# Fitting a nanobody to a uracil-DNA glycosylase

How does a binder hold a surface that mixes oily side chains, charged lysines and exposed backbone? It must cover the nonpolar parts while replacing the hydrogen bonds that polar groups lose when water leaves. That is the problem at this site on a bacterial type-4 uracil-DNA glycosylase. All structures and binding outcomes here come from computational prediction, not measurement.

Target sequence: MPRENDLTPVFEGYLSTLRFLREMGIETLPLPKESPMPIHDEPVPSEPEPREERRDPALLLKELEEGLVNCTRCKLAKGRNKLVFGEGNPDADLMFVGEGPGRDEDIQGRPFVGRAGQLLTRIINAMKMKRSDVYIANIVKCRPPNNRNPEPDEVLACKPFLMKQIEIIRPRVICALGSVAFQNLMETKASISKFRGTLYPWRDEIFIIPTFHPAFLLRNPKKKREVWEDMQKIMAFLSKGGV

Starting nanobody: QVQLQESGGGLVQAGGSLRLSCAASGNINDNTYFGWYRQAPGKERELVASIINGELKNYADSVKGRFTISRDNAKNTVYLQMNSLKPEDTAVYYCAAQVITGGIVANSGVSGMDYWGQGTQVTVSS

Folding the sequences together gives this model.
């Protein structure tokens, strides 16, 4: 029998997806409703961009990232392997903001790529989006030792770069993932479980919705349904009056 | 129905302090959005500070570190403590409320508020 096309990884991937859908409380498969024409609108070259760099989000983000390459503004620089700047669409309508890099993120220099990050990716896909349609970042960009929560002085030093990313990207919605992201963006000590699941106005017509961190969902699968409710609120907001 | 009554406005010297009060009555719960807004002559009404559930607070950048919003749930009163006042803080200050439904707070702009007080004048002399 041919073994060239071993289907075991395909079946395991399918079963993993079905378990994910069941755990999230998704009663219909979130497949593309129709096969959209694979039209990638190559950007029509617009008029020459103005010389002001503030008008090109991708260039502005690249310049901000280049300025951080050797950042030592806080003590987390001593223990990091790679700085985790953030990634995604420079013009995203939706940003996800977490706490900070874990082990896999620190090694790869990319946000949310470990187990919790893979769950986040599946949630984004269930929203009928790809990681490249959104922007993903953290409150701090360097891994805290032993994955501890970042300390106030570390947040004070690093959060201004997140705020600059938000200024450049100008999202309509920020999904704050977990207590650290929620509390530092909203500058509050409030419990995330009390405030999760509501879109709050924040700045410059940007809304924040707090939700549970994907790492919490790995240990608390019953909470996945609540997170999916929150994602449905994001999708509803983005599809109508959220502009 | 929600009724809002501001008090505590007045004349104060630059660097001084003032506390505004907003007495709220009617169909109010812990999740009611309360905001303080201000309107200087010839300018649009703008958000100064907001509070939900006594805990979730937001401030305009121009007042951070100087102003504090709080709520006394027993009295259904929202306060704005204004410290280090500047002449630029001179305005009519309005209390506003929005009853949150459906898990979405409306736009924090003027059009998103369901209820308004009559306003109280704050004048900061140099």
């Amino acid at each position: 029998m041919p073994r060239e096309n071993d289907l075991t990884p395909v079946f395991e991937g399918y079963l993993s997806t079905l378990r994910f859908l069941r755990e999230m409380g998704i009663e219909t498969l979130p497949l593309p409703k129709e096969s959209p024409m694979p039209i990638h609108d190559e950007p029509v070259p617009s008029e020459p961009e103005p010389r002001e760099e503030r008008r090109d989000p991708a260039l502005l983000l690249k310049e901000l990232e280049e300025g951080l390459v050797n950042c030592t503004r806080c003590k987390l620089a001593k223990g990091r392997n790679k700085l985790v700047f953030g990634e995604g669409n420079p013009d995203a309508d939706l940003m996800f903001v977490g706490e900070g890099p874990g082990r896999d993120e620190d090694i790869q220099g990319r946000p949310f790529v470990g187990r919790a990050g893979q769950l986040l990716t599946r949630i984004i896909n269930a929203m009928k989006m790809k990681r490249s349609d959104v922007y993903i970042a953290n409150i701090v960009k360097c891994r805290p030792p032993n994955n501890r929560n970042p300390e106030p002085d570390e947040v004070l030093a690093c959060k201004p770069f997140l705020m600059k990313q938000i200024e450049i990207i100008r999202p309509r919605v920020i999904c704050a993932l977990g207590s650290v992201a929620f509390q530092n963006l909203m500058e509050t000590k409030a419990s995330i479980s009390k405030f999760r699941g509501t879109l709050y106005p924040w700045r410059d017509e940007i809304f924040i919705i707090p939700t549970f961190h994907p790492a919490f969902l790995l240990r608390n699968p019953k909470k996945k349904r609540e997170v999916w409710e929150d994602m449905q609120k994001i999708m509803a907001f983005l599809s109508k009056g959220g502009v | 129905q929600v009724q809002l009554q501001e008090s505590g406005g007045g004349l104060v010297q630059a660097g001084g302090s003032l506390r505004l009060s907003c007495a709220a009555s009617g169909n109010i719960n812990d999740n009611t959005y309360f905001g303080w807004y201000r309107q200087a002559p010839g300018k649009e009404r703008e958000l100064v500070a907001s509070i939900i559930n006594g805990e979730l607070k937001n401030y305009a950048d121009s007042v951070k570190g100087r102003f504090t919003i709080s709520r006394d749930n027993a009295k259904n009163t929202v306060y704005l403590q204004m410290n280090s006042l500047k002449p630029e803080d001179t305005a009519v200050y309005y209390c506003a409320a929005q009853v949150i439904t459906g898990g979405i707070v409306a736009n924090s702009g003027v059009s998103g508020m369901d209820y308004w007080g009559q306003g109280t004048q704050v004048t900061v002399s140099s």

Numbering is sequential along each chain, not by an antibody scheme. Substitutions are always in the nanobody, and each variant is compared with the template, the best design so far.

## The CDR2 and CDR3 loops

Q: Binder N53 lies against target K194 and F195, N58 hydrogen-bonds to target W202's backbone, and S108 rests on target P201. Does N53G+N58K+S108Y reduce affinity?

A: No, predicted affinity increases, and this becomes the template. The G53 backbone hydrogen-bonds to K194, while Y108 rests on P201 and bonds to its backbone. These gains may outweigh the loss of the W202 bond and of polar contacts with target E187 and T188, though no single substitution can be credited.

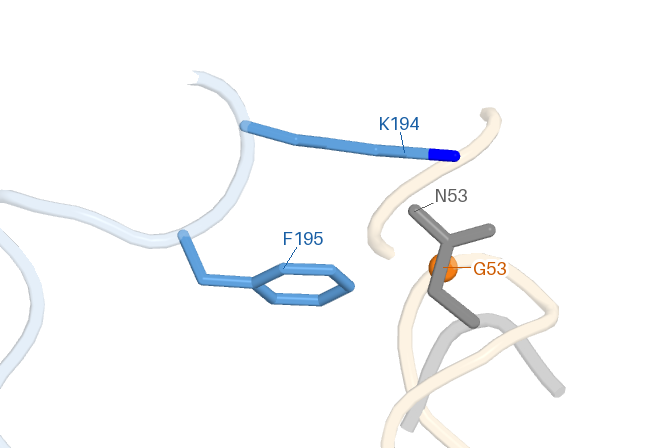
N53G beside target K194 and F195, with the old side chain gray, the new orange and the target blue. Here and below, any dashes link polar atoms that lie close in one sampled model; the text follows the consensus of the predictions, so the two can differ.

Q: Binder G53 now bonds to target K194, and N107 grazes target P201. After G53I+N107S, does the nanobody bind more or less avidly?

A: Less avidly, the prediction suggests. I53 contacts target K194 and F195 but loses the hydrogen bond, while S107 stays peripheral. Glycine may allow a backbone shape that isoleucine resists.

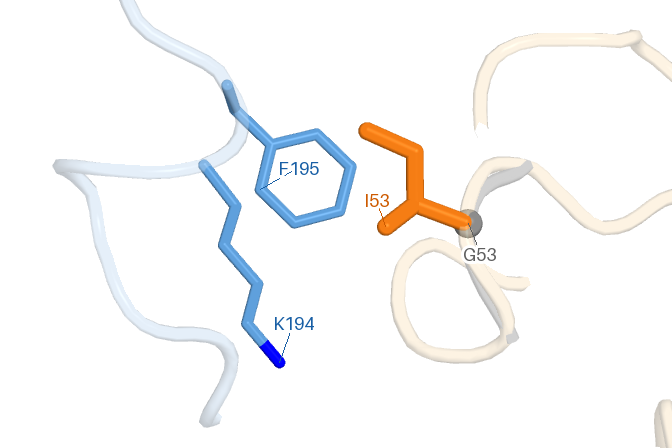
G53I beside target K194 and F195.

Q: Binder G103 pairs backbone to backbone with target L199, and N107 skims target P201. Should we expect G103V+N107F to improve the binder?

A: No, expect a steep decline. The nanobody shifts, F107 meets target F207, and L199 pairs with binder I104 instead of positions 103 and 105. Either larger side chain could be forcing the loop out of register.

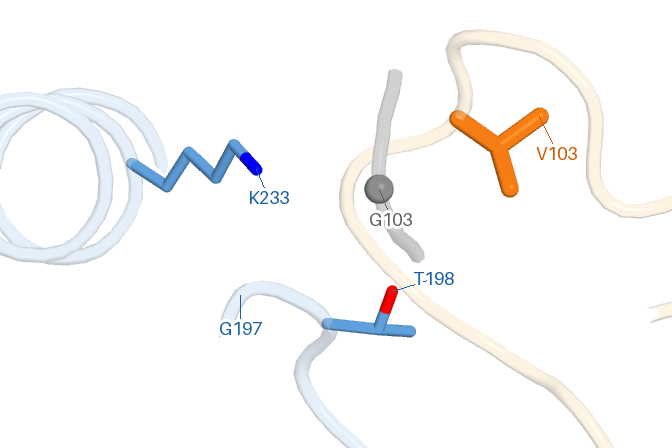
G103V with target G197, T198 and K233.

Q: Binder L56 nestles among target M186, T188, F195 and Y200, and G102 brushes target K233. Which binds more tightly, L56W+G102Q or the template?

A: The template is predicted to. W56 keeps all those neighbors except T188, and Q102 finds no lasting partner. The large ring may fit poorly, or the loop may miss glycine's flexibility.

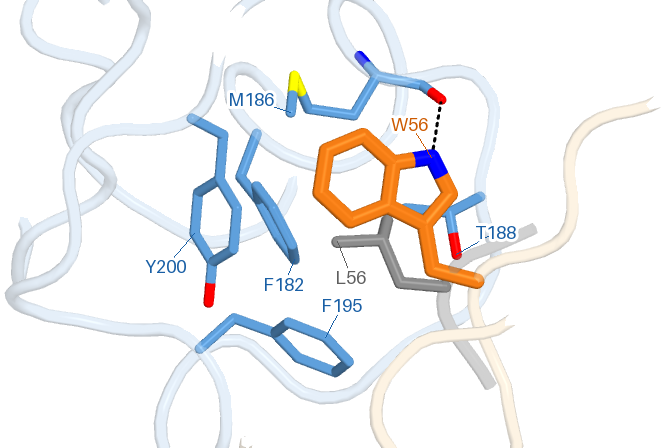
L56W among target M186, T188, F195 and Y200.

Q: Binder G53 bonds to target K194, while A106 sits at the edge of target P201 and F207. Does G53W+A106Y reduce affinity?

A: Yes, computed affinity falls sharply. W53 lies against target K194 and F195 without the hydrogen bond, and Y106 makes only glancing contact. Bulk at 53 again seems a poor trade for that bond.

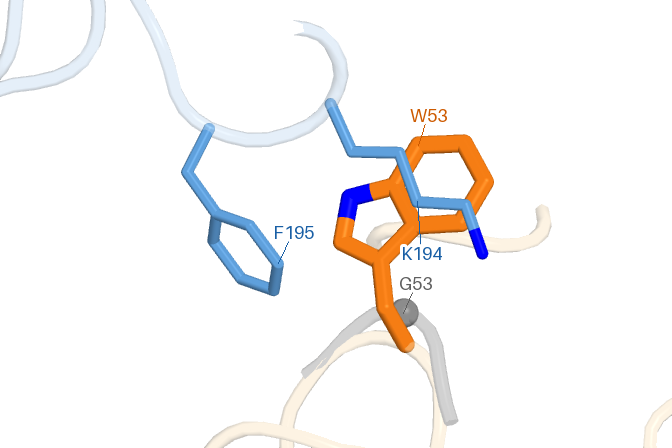
G53W beside target K194 and F195.

## Around target F195 and Y200

Q: Binder G53 bonds to target K194, L56 touches both target F195 and Y200, and V105 pairs with target L199 while resting on Y200 and P201. After G53A+L56I+V105I, is binding more or less avid?

A: Much less avid, as modelled. I105 keeps valine's contacts, but even the small A53 loses the K194 bond, and I56 exchanges target T188 and Y200 for F182. Either loss could contribute.

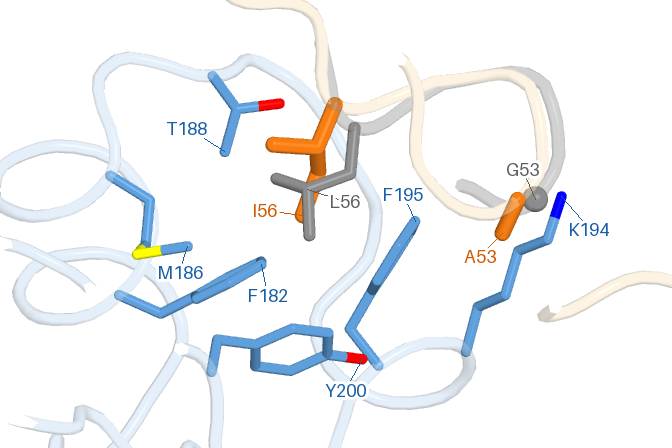
L56I and G53A with target F182, T188, K194, F195 and Y200.

Q: Binder E55 forms a salt bridge with target K194 and touches A190 and F195. Binder L56 fills the neighboring patch, and I100 just reaches target T198. If we introduce E55P+L56T+I100L, should we expect improvement?

A: No, expect a large decline. The nanobody cannot be placed reliably, so its new contacts are unknown. Plausibly, proline removes a useful charge and constrains the loop, while threonine offers less oily surface.

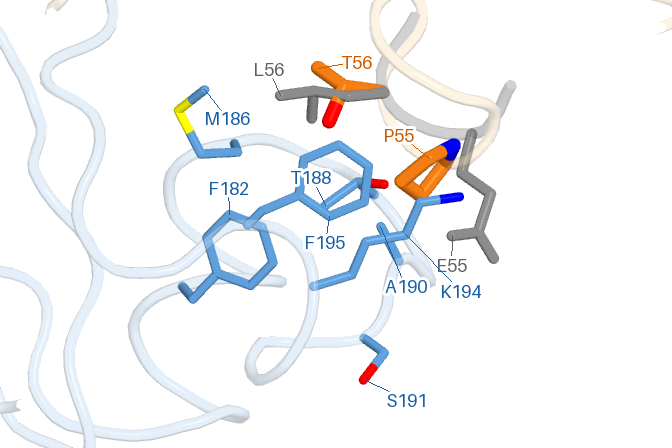
E55P and L56T, overlaid on the template's pose, near target M186, T188, K194 and F195.

## The strand at target L199 and its flanks

Q: Binder I104 leans on target L199, and A106 grazes target P201 and F207. Compare I104L+A106R with the template: which binds more tightly?

A: The variant is predicted to, and it becomes the template. L104 reaches target F207 and F237 as well as L199, while R106 remains marginal. Leucine branches farther from the backbone than isoleucine, which probably helps it reach these rings.

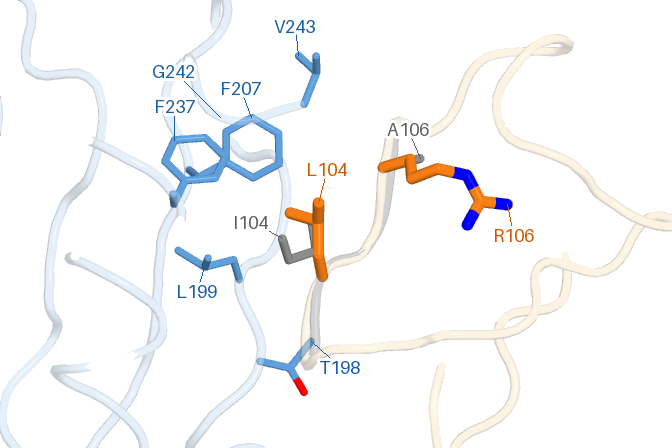
I104L and A106R with target L199, F207 and F237.

Q: Binder L104 spans those three target residues, and Y108 holds target P201. Does L104V+Y108S reduce affinity?

A: Yes, predicted affinity decreases. V104 loses F207, and S108 gives up the hydrogen bond and most contact with P201. Binder K58 gains a bond to target W202, apparently too little to offset the shorter side chains.

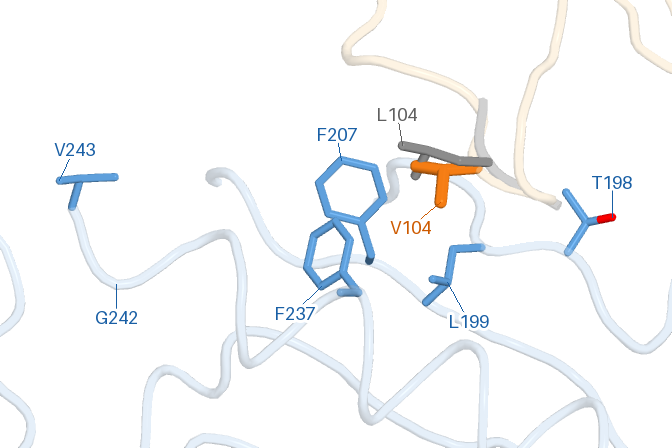
L104V with target L199, F207 and F237.

Q: Binder I52 rests on target F195 and Y200, and G103 pairs with target L199. After I52L+G103N, does the nanobody bind more or less avidly?

A: Less avidly, by prediction. Both positions keep their partners, and N103 adds target K233, so the contacts do not explain the decline.

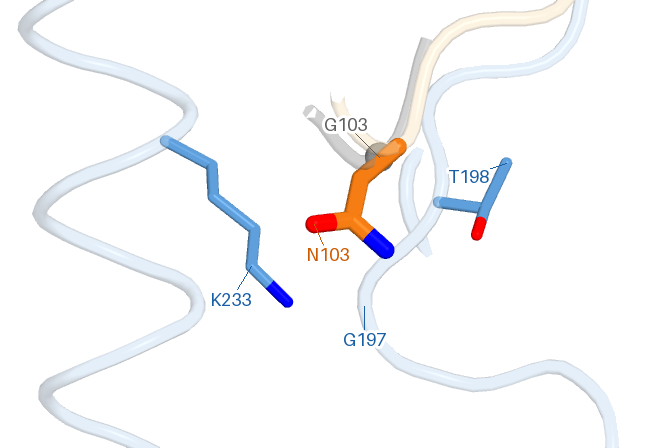
G103N with target G197, T198 and K233.

Q: Binder L56 and V105 both touch target Y200, and V105 also pairs with target L199. Should we expect L56I+V105Q to help?

A: No, expect a marked decline. I56 again gains target F182 and loses Y200, suggesting that leucine's shape matters. Q105 keeps valine's contacts, but its polar amide may suit this nonpolar spot poorly.

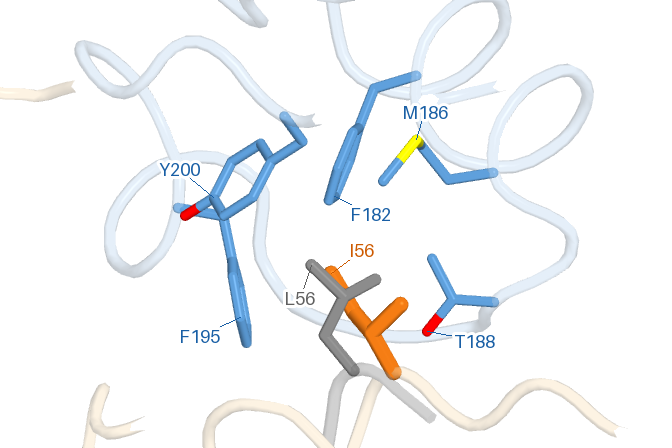
L56I among target F182, M186, F195 and Y200.

Q: Binder Q98 has no stable target contact, whereas L104 meets target L199, F207 and F237. Which binds more tightly, Q98R+L104I or the template?

A: The template, by a wide predicted margin. I104 loses both phenylalanines, supporting the case for leucine's reach. R98 also lacks a partner, though it could act indirectly.

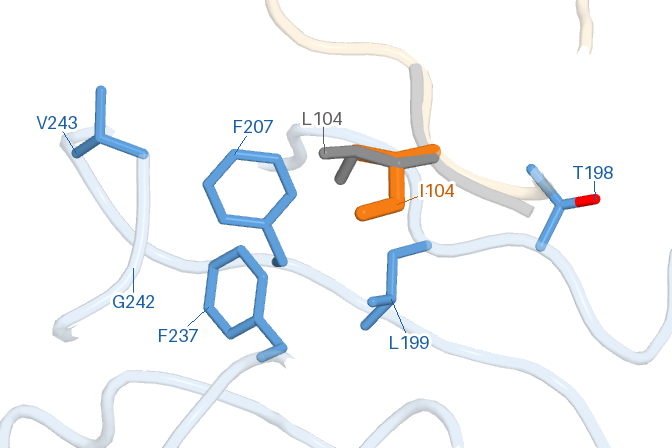
L104I with target L199, F207 and F237.

## The aromatic patch and the rim at target P201

Q: Binder I52 touches target F195 and Y200, and N107 brushes target P201. Does I52V+N107S reduce affinity?

A: No, computed affinity is about steady, and the template stays. V52 keeps only F195, while S107 still brushes P201. The Y200 contact may be dispensable at position 52.

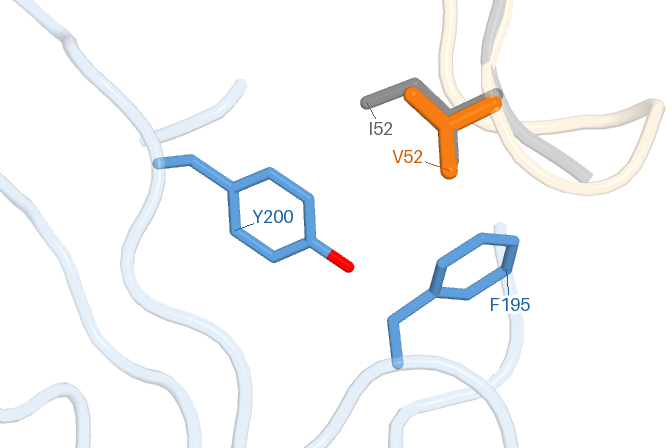
I52V beside target F195 and Y200.

Q: Binder L56 contacts target M186, T188, F195 and Y200, with N107 at the fringe of target P201. After L56V+N107V, is binding more or less avid?

A: Far less avid, as modelled. V107 remains at the fringe, and V56 loses M186 and Y200. Valine seems too short for this patch, and new hydrogen bonds to target T188 and W202 do not make up the difference.

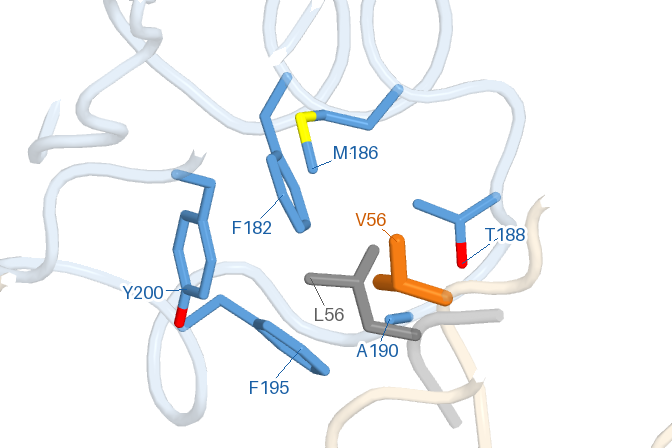
L56V among target M186, T188, F195 and Y200.

Q: Binder Y33, in CDR1, has no lasting target contact, and N107 skims target P201. If we introduce Y33P+N107S, should the binder improve?

A: Yes, improvement is expected, and both substitutions are kept. Neither new residue gains a contact, but binder N31 now hydrogen-bonds to the backbone of target K194. Proline may reshape CDR1 to allow this, although it is not tested alone.

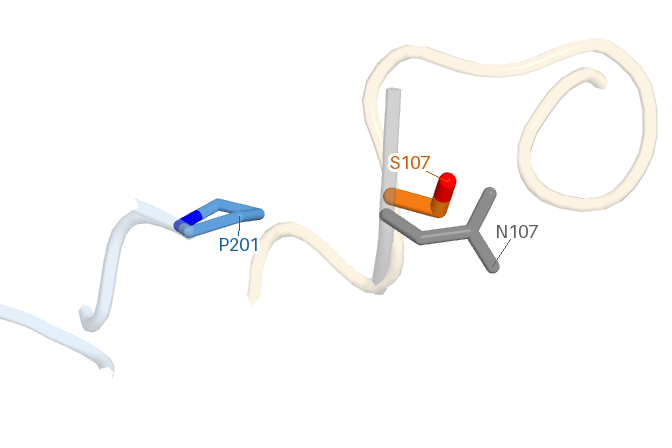
N107S beside target P201.

## The whole interface

The best design is Y33P+N53G+N58K+I104L+A106R+N107S+S108Y. Its interface is confidently modelled, and its predicted binding is far better than the starting nanobody's.

Final sequence: QVQLQESGGGLVQAGGSLRLSCAASGNINDNTPFGWYRQAPGKERELVASIIGGELKKYADSVKGRFTISRDNAKNTVYLQMNSLKPEDTAVYYCAAQVITGGLVRSYGVSGMDYWGQGTQVTVSS

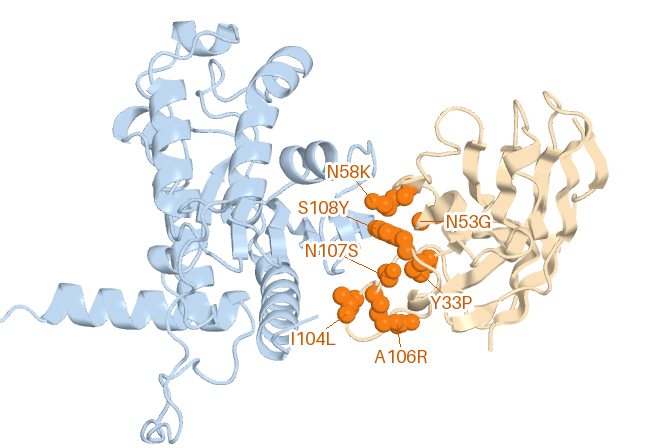
The final complex, with the target pale blue, the binder pale orange and side chains that differ from the start as orange spheres.

Because substitutions come in groups, preferences at single positions are inferences. In binder CDR3, the predictions favor G103 and V105 pairing with the backbone of target L199, leucine at 104 reaching target F207 and F237, and tyrosine at 108 holding target P201. In CDR2, they favor leucine at 56 across target F195 and Y200, with isoleucine or valine at 52. Target K194 takes polar partners: an acid at binder 55, a glycine backbone at 53, and N31, perhaps helped by proline at 33.

The predictions argue against replacing glycine at 53 or 103, against side chains that branch near the backbone at 56 or 104, and against tryptophan at 56. This target appears to want well-shaped nonpolar side chains on loops that keep their backbone hydrogen bonds.